Engineer: The target is a VWFA domain-containing protein from Rhodobacterales, possibly just one domain of it, and the site consists mostly of loops.

The target sequence is MLRRALALIALTATGAQADPCRLALVLGLDVSGSVDGAEYRAQLDGLATALTNPEVQAALLARPGAPVALSVFEWSGPDYQRPVLPWTELTGPRQIADAAEQIARTPRGTAPLSTAVGAAMAHGYSTLAQRPDCGRQVLDLSADGTSNTGPRPRDLPEPRAGMTVNALLVGDAPGLEDWFRTQVIRGPRAFIERADSYEDYGAAMRRKLLREISPMLLGAR

The starting design, a 67-residue minibinder, is MITREEFINELYKVYLEYKEKYPNKKFYLKFKQEFLDGGKKYRLTAVLYIKENGKWKPLQKWQNIFD

Folding the sequences together gives this model.
């Protein structure tokens, strides 16, 4: 009698399997030699501000049974990928605020000056592979320059099918967008977002997050 | 005997000196790799750009060959 009631409750309690992550989002932040101390701070503060924007929060929380999971790392040289925010499920306004605060409080570490976009991509792929439970996997790289060391992005092994790589490009450095389009951008509905400078990073990140979180609504536009 | 990483680091020091000396100007340090000797060696070319009148113009150029 108790076994049948517990089995029925356990089957409905396996509704934890009906509470899947709808999006695994990994953000990789460029902290190479082109990014000075003020720009580093503007990048992290801009991301934190974008996460707490009311429109972004509404999009993050639009599907309570299927949250967005967020992980943030910073990168520069081939062996430098430092966690900023570990995997965090954004299940409510408090969880979003705590994540934003952790990002905003991150002090700059001592990072190599070189720029290894391919190594950052490989790290992002490994990080996304930890969340096969999520319906979509998206890597989003912020950068203001092209690679100068490490593996070439196009020579990387293909990631798990269905992973998308997007970019937020800061500034208009010669050949930057074309390089990212040919070397980095891949997967379903991949896109490049632009910020004119690091002062515009928060606004650009807001637009990018909205597009990444709810692609069907943006794609219907 | 300068390594690839040492070459990159030295040039970023030059880049940072320009940014500090001219804080109201925009700079960009671009690297390009060319394979040589059947892929056994490569040339790394770096160009420092400055943005003037809305256009990027080359300011300085460096090259080195590595194994």
């Amino acid at each position: 009698m108790l076994r049948r009631a517990l089995a029925l409750i356990a089957l409905t309690a396996t509704g934890a399997q009906a509470d899947p992550c709808r999006l695994a989002l990994v953000l990789g932040l460029d902290v190479s030699g082109s990014v000075d101390g003020a720009e580093y701070r503007a990048q992290l503060d801009g991301l934190a501000t974008a996460l707490t924007n009311p429109e972004v929060q509404a999009a993050l929380l639009a599907r309570p049974g299927a949250p967005v999971a967020l992980s943030v790392f910073e990168w520069s040289g081939p062996d430098y990928q430092r966690p900023v925010l570990p995997w965090t499920e954004l299940t409510g306004p408090r969880q979003i605020a705590d994540a934003a605060e952790q990002i905003a409080r991150t002090p700059r570490g001592t990072a190599p000056l070189s720029t290894a976009v391919g190594a950052a991509m490989a790290h992002g792929y490994s990080t996304l592979a930890q969340r096969p439970d999520c319906g979509r996997q998206v890597l989003d790289l912020s950068a203001d320059g092209t690679s100068n060391t490490g593996p070439r992005p196009r020579d990387l092994p293909e990631p798990r099918a269905g992973m998308t790589v997007n970019a937020l490009l800061v500034g208009d450095a010669p050949g930057l967008e074309d390089w990212f389009r040919t070397q980095v951008i891949r997967g379903p509905r991949a896109f490049i977002e632009r910020a004119d400078s690091y002062e515009d990073y928060g606004a650009a990140m807001r637009r990018k997050l909205l597009r990444e979180i709810s692609p069907m609504l943006l794609g219907a536009r | 005997m300068i390594t690839r990483e040492e070459f990159i680091n030295e040039l970023y020091k030059v880049y940072l000196e320009y940014k500090e000396k001219y804080p109201n100007k925009k700079f960009y340090l671009k690297f390009k790799q060319e394979f040589l000797d059947g892929g056994k060696k490569y040339r790394l070319t770096a160009v420092l750009y400055i943005k003037e009148n809305g256009k990027w113009k080359p300011l300085q150029k460096w090259q080195n060959i590595f194994d």

How do they meet?

Analyst: All structures and binding outcomes here are computed, not measured in an experiment. The binder's helix lies against target G33, S34, L113, S114 and N148, while its strands cover target G145 and D172 to P174.

Engineer: What does N9R do in the binder's helix?

Analyst: Predicted affinity is lower than for the start. Arginine rests against target L113 just as asparagine does, so it seems to bring bulk and charge to a hydrophobic neighbour without gaining a partner.

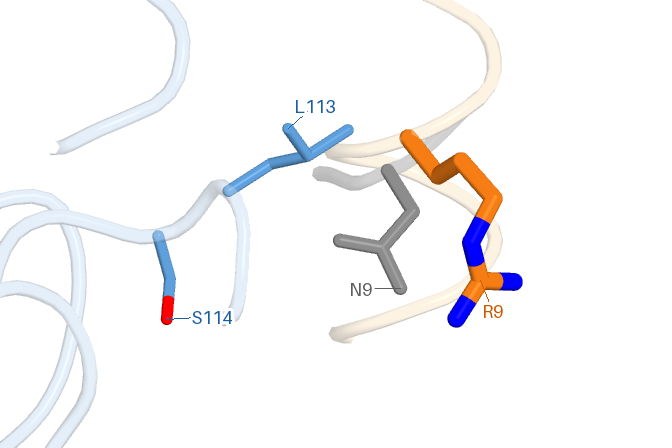
Binder substitution N9R, with the old side chain gray, the new one orange, and target L113 and S114 blue. Only one of the repeated predictions is pictured each time, with dashes for its possible hydrogen bonds; only those that persist from model to model count as bonds in the text.

Engineer: And Y28F, on the first strand?

Analyst: Predicted affinity is about the same. Both rings contact target G145, A173 and P174, suggesting that the tyrosine hydroxyl adds little here. The start remains the running best.

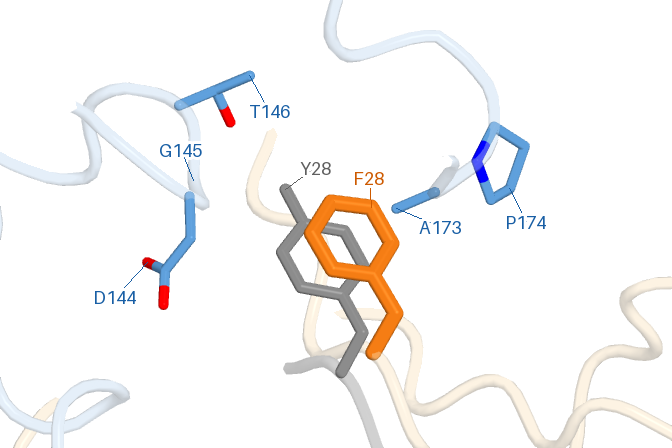
Binder substitution Y28F beside target G145, A173 and P174.

Engineer: How does E5V fare in the helix?

Analyst: This design has lower predicted affinity. Glutamate hydrogen-bonds to target S114, whereas the short, nonpolar valine cannot and finds no lasting contact. Binder Y12 also loses touch with target S34, and either loss could contribute.

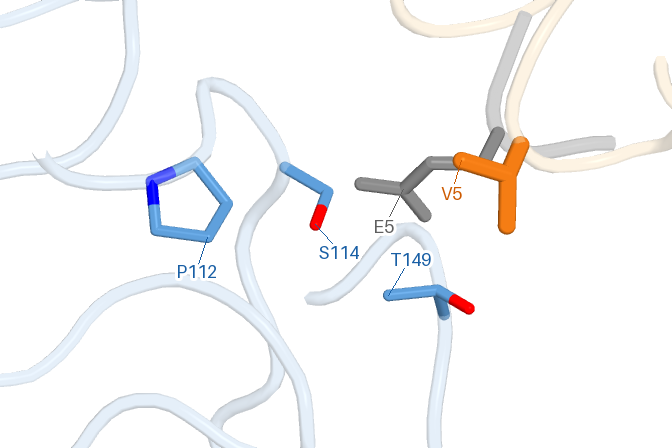
Binder substitution E5V near target P112, S114 and T149.

Engineer: What about Y28D?

Analyst: It lowers predicted affinity. With aspartate replacing the ring that lies against target G145, A173 and P174, the binder cannot be placed reliably. A negative charge may be unwelcome near target D144 and D172, though no contacts are available to confirm that.

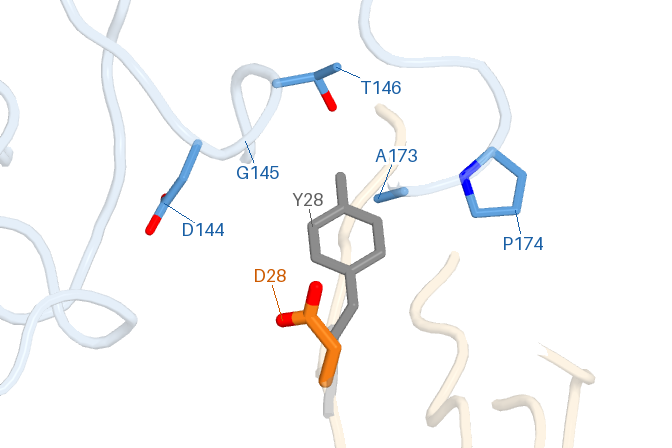
Binder substitution Y28D with target D144, G145, A173 and P174.

Engineer: What happens with N9W?

Analyst: Predicted affinity is far lower. Asparagine fits against target L113, but the tryptophan design has no dependable binding arrangement. Taken with arginine, this suggests limited room for a large side chain.

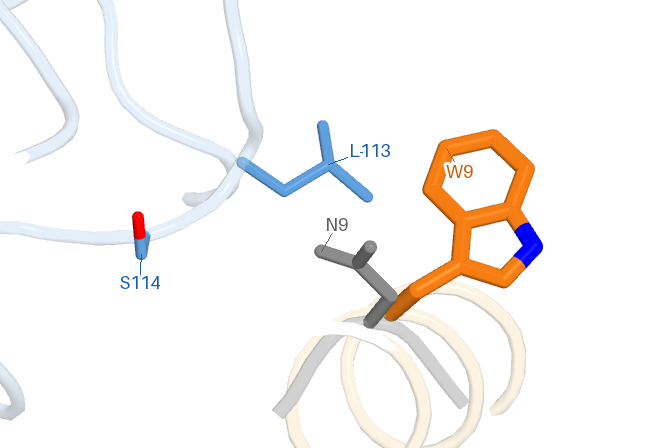
Binder substitution N9W beside target L113 and S114.

Engineer: And its helix neighbour, with I8S?

Analyst: Predicted affinity comes out lower. Isoleucine nestles against target S114 and N148, while serine leaves the binder's placement uncertain. A small polar group probably cannot replace that branched, nonpolar surface.

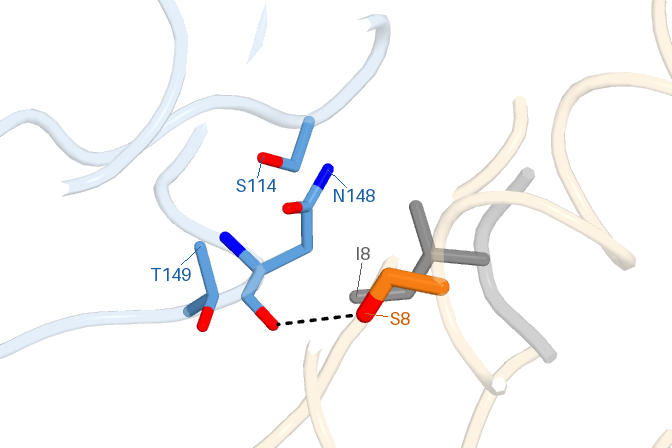
Binder substitution I8S near target S114, N148 and T149.

Engineer: Further along the helix, what does Y15H do?

Analyst: It leaves predicted affinity essentially unchanged. Histidine keeps tyrosine's contact with target S34. Binder Y12 and K19 gain hydrogen bonds to target T115 and the S34 backbone, respectively, while binder N9 leaves target L113 and binder K30 loses its bond to the target's P174 backbone. These shifts may cancel, and the substitution is not kept.

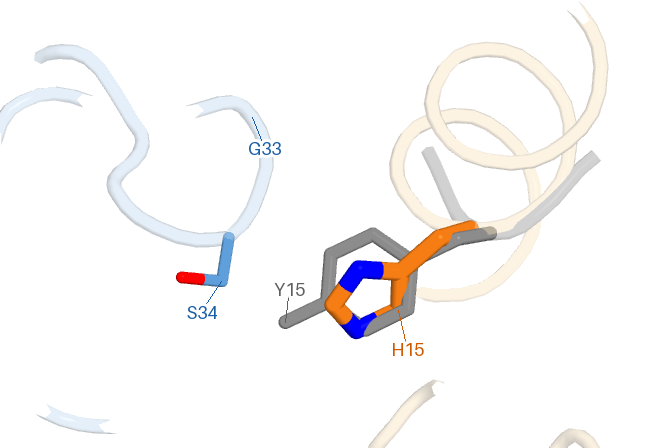
Binder substitution Y15H beside target G33 and S34.

Engineer: And Y15T?

Analyst: Here predicted affinity is lower. Threonine fails to hold the contact with target S34, although binder Y12 and K19 gain the same hydrogen bonds as with histidine. A ring apparently supplies reach that threonine lacks.

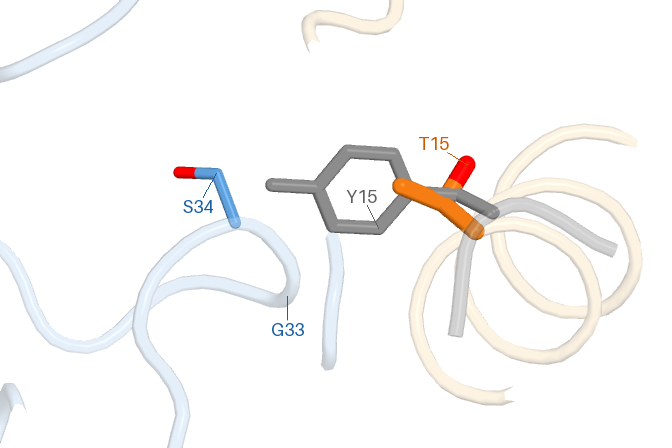
Binder substitution Y15T beside target G33 and S34.

Engineer: What about L16Y, also in the helix?

Analyst: Predicted affinity is higher, and this design becomes the running best. Leucine only grazes target G33. Tyrosine lies against target G33 and D36 and hydrogen-bonds to the G33 backbone. A longer side chain with a polar tip seems to suit this loop, even though binder K19 loses its salt bridge to target E39.

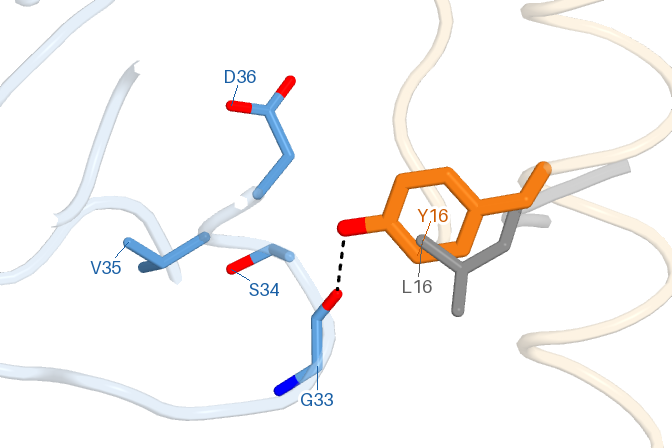
Binder substitution L16Y with target G33, S34, V35 and D36.

Engineer: With L16Y carried forward, how does E5H compare?

Analyst: Its predicted affinity is lower. The hydrogen bond to target S114 disappears, and histidine settles on no other target residue. It can form hydrogen bonds in principle, but may lack glutamate's geometry or charge.

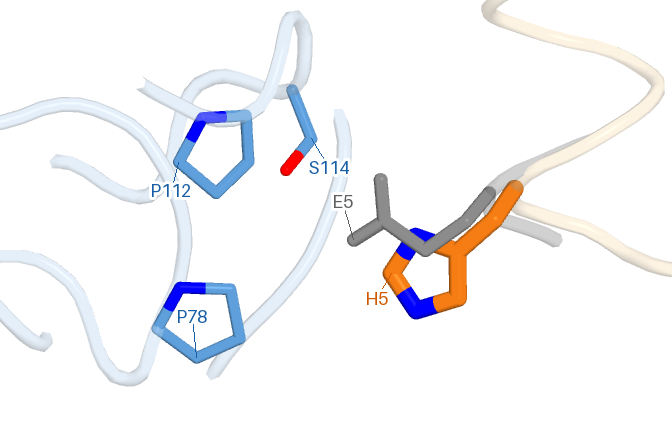
Binder substitution E5H near target P78, P112 and S114.

Engineer: What does Q33Y do on the first strand?

Analyst: The result is lower predicted affinity. Glutamine touches target N148. Tyrosine keeps that contact, adds target S147 and R152, and hydrogen-bonds to the target's G150 backbone. These added contacts do not explain the decline.

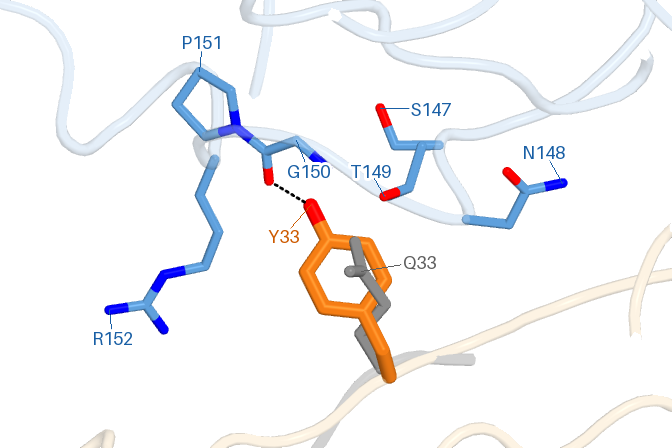
Binder substitution Q33Y with target S147, N148, G150 and R152.

Engineer: And R4Y, early in the helix?

Analyst: Predicted affinity holds about level. Arginine contacts and hydrogen-bonds to target T149. Tyrosine also leans on it, bonding to target N148 and to the backbone of both residues. Either long, polar-tipped side chain appears adequate, and the binder retains R4.

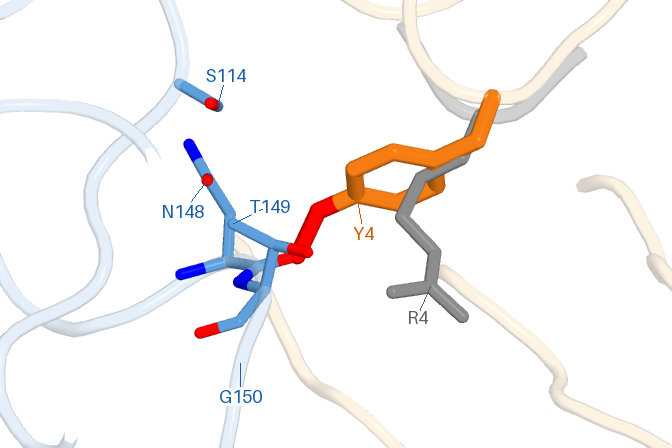
Binder substitution R4Y beside target N148 and T149.

Engineer: How about E5K?

Analyst: Predicted affinity is far lower than for the running best. Lysine loses the hydrogen bond to target S114 and makes no stable replacement. Valine and histidine lose that bond too, so reversing the charge may carry an extra cost.

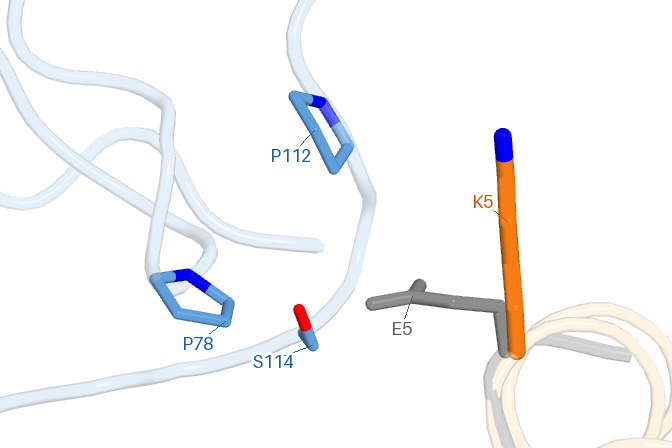
Binder substitution E5K near target P78, P112 and S114.

Engineer: What comes of K30M, on the first strand?

Analyst: It gives higher predicted affinity and joins L16Y in the running best. Methionine stays against target P174 but gives up lysine's hydrogen bond to that backbone, while binder Y28 gains one to the target's D144 backbone. An uncharged side chain may be easier to accommodate beside the nonpolar proline ring.

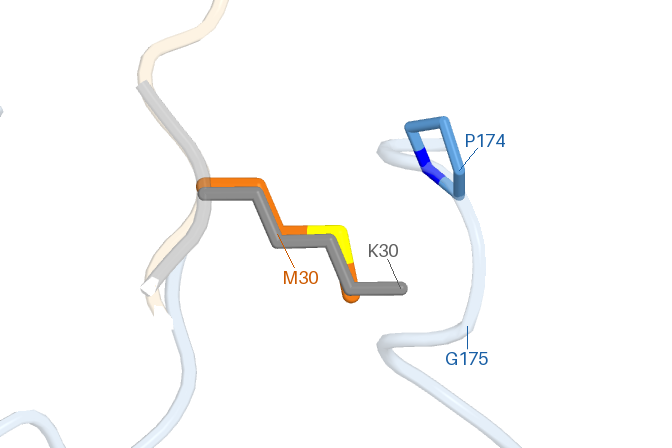
Binder substitution K30M beside target P174 and G175.

Engineer: On that background, what does Y28S do?

Analyst: Predicted affinity is higher, so it is carried forward too. Serine merely brushes target A173, giving up tyrosine's contact with target P174 and its bond to the D144 backbone. Meanwhile binder M30 moves from target P174 to G145, A173 and L176. A small neutral residue may let the strand settle better without aspartate's charge, though those two substitutions have different backgrounds.

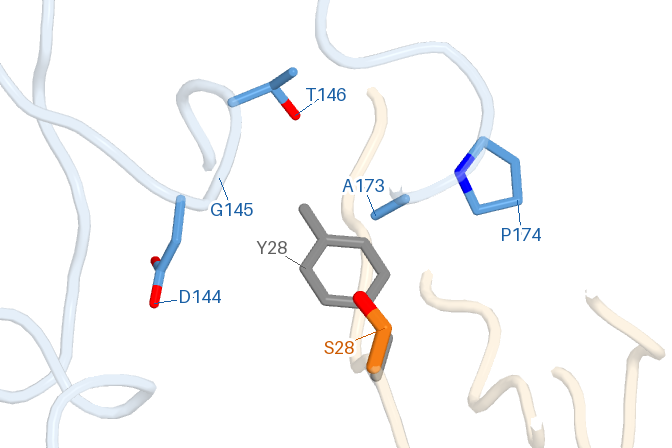
Binder substitution Y28S with target D144, G145, A173 and P174.

Engineer: And M30T?

Analyst: There is little change in predicted affinity, and methionine stays. Threonine only skims target A173 and P174, in place of methionine's packing against target G145, A173 and L176. Binder Q33 also loses target S147, and binder W56 loses target A173. That tolerance suggests shedding lysine matters more than methionine's particular contacts.

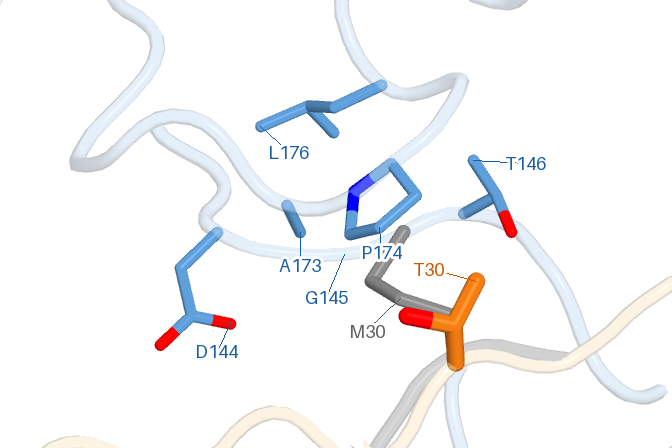
Binder substitution M30T with target G145, A173, P174 and L176.

Engineer: Which design is best overall?

Analyst: The one combining L16Y, Y28S and K30M. Its predicted affinity is far higher than the start's, and its interface is modelled with confidence.

Its sequence is MITREEFINELYKVYYEYKEKYPNKKFSLMFKQEFLDGGKKYRLTAVLYIKENGKWKPLQKWQNIFD

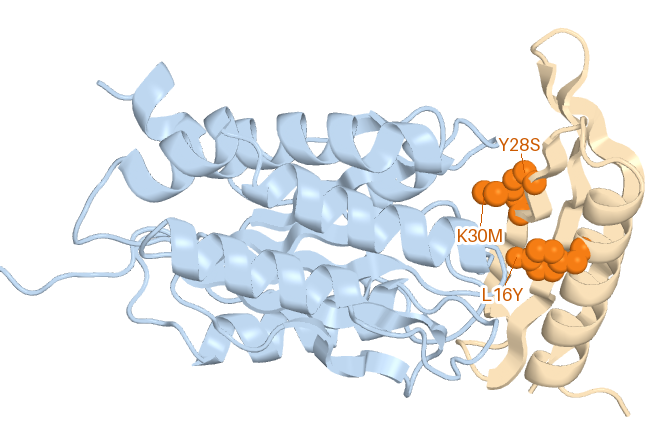
The final complex, with the target pale blue, the binder pale orange, and the side chains changed by L16Y, Y28S and K30M as orange spheres.

Engineer: So what does this target want from a binder?

Analyst: On the binder's helix, the predictions favor glutamate at 5, nonpolar isoleucine at 8, compact asparagine at 9, a ring at 15, and tyrosine at 16 to reach target G33 and D36. Position 4 accepts arginine or tyrosine. On the first strand, they favor an uncharged residue at 30 paired with a small serine at 28, and glutamine over tyrosine at 33.

The modelled interface also rests on binder Y12 against target G33, S34 and L113, binder F31 against target N148, and binder Y49 and W56 against target P174. Binder K19 and K51 form salt bridges with target D36 and D172, respectively. No substitution tests these binder positions.

The predictions argue against serine at binder position 8, threonine at 15 and aspartate at 28, and most strongly against lysine at 5 and tryptophan at 9.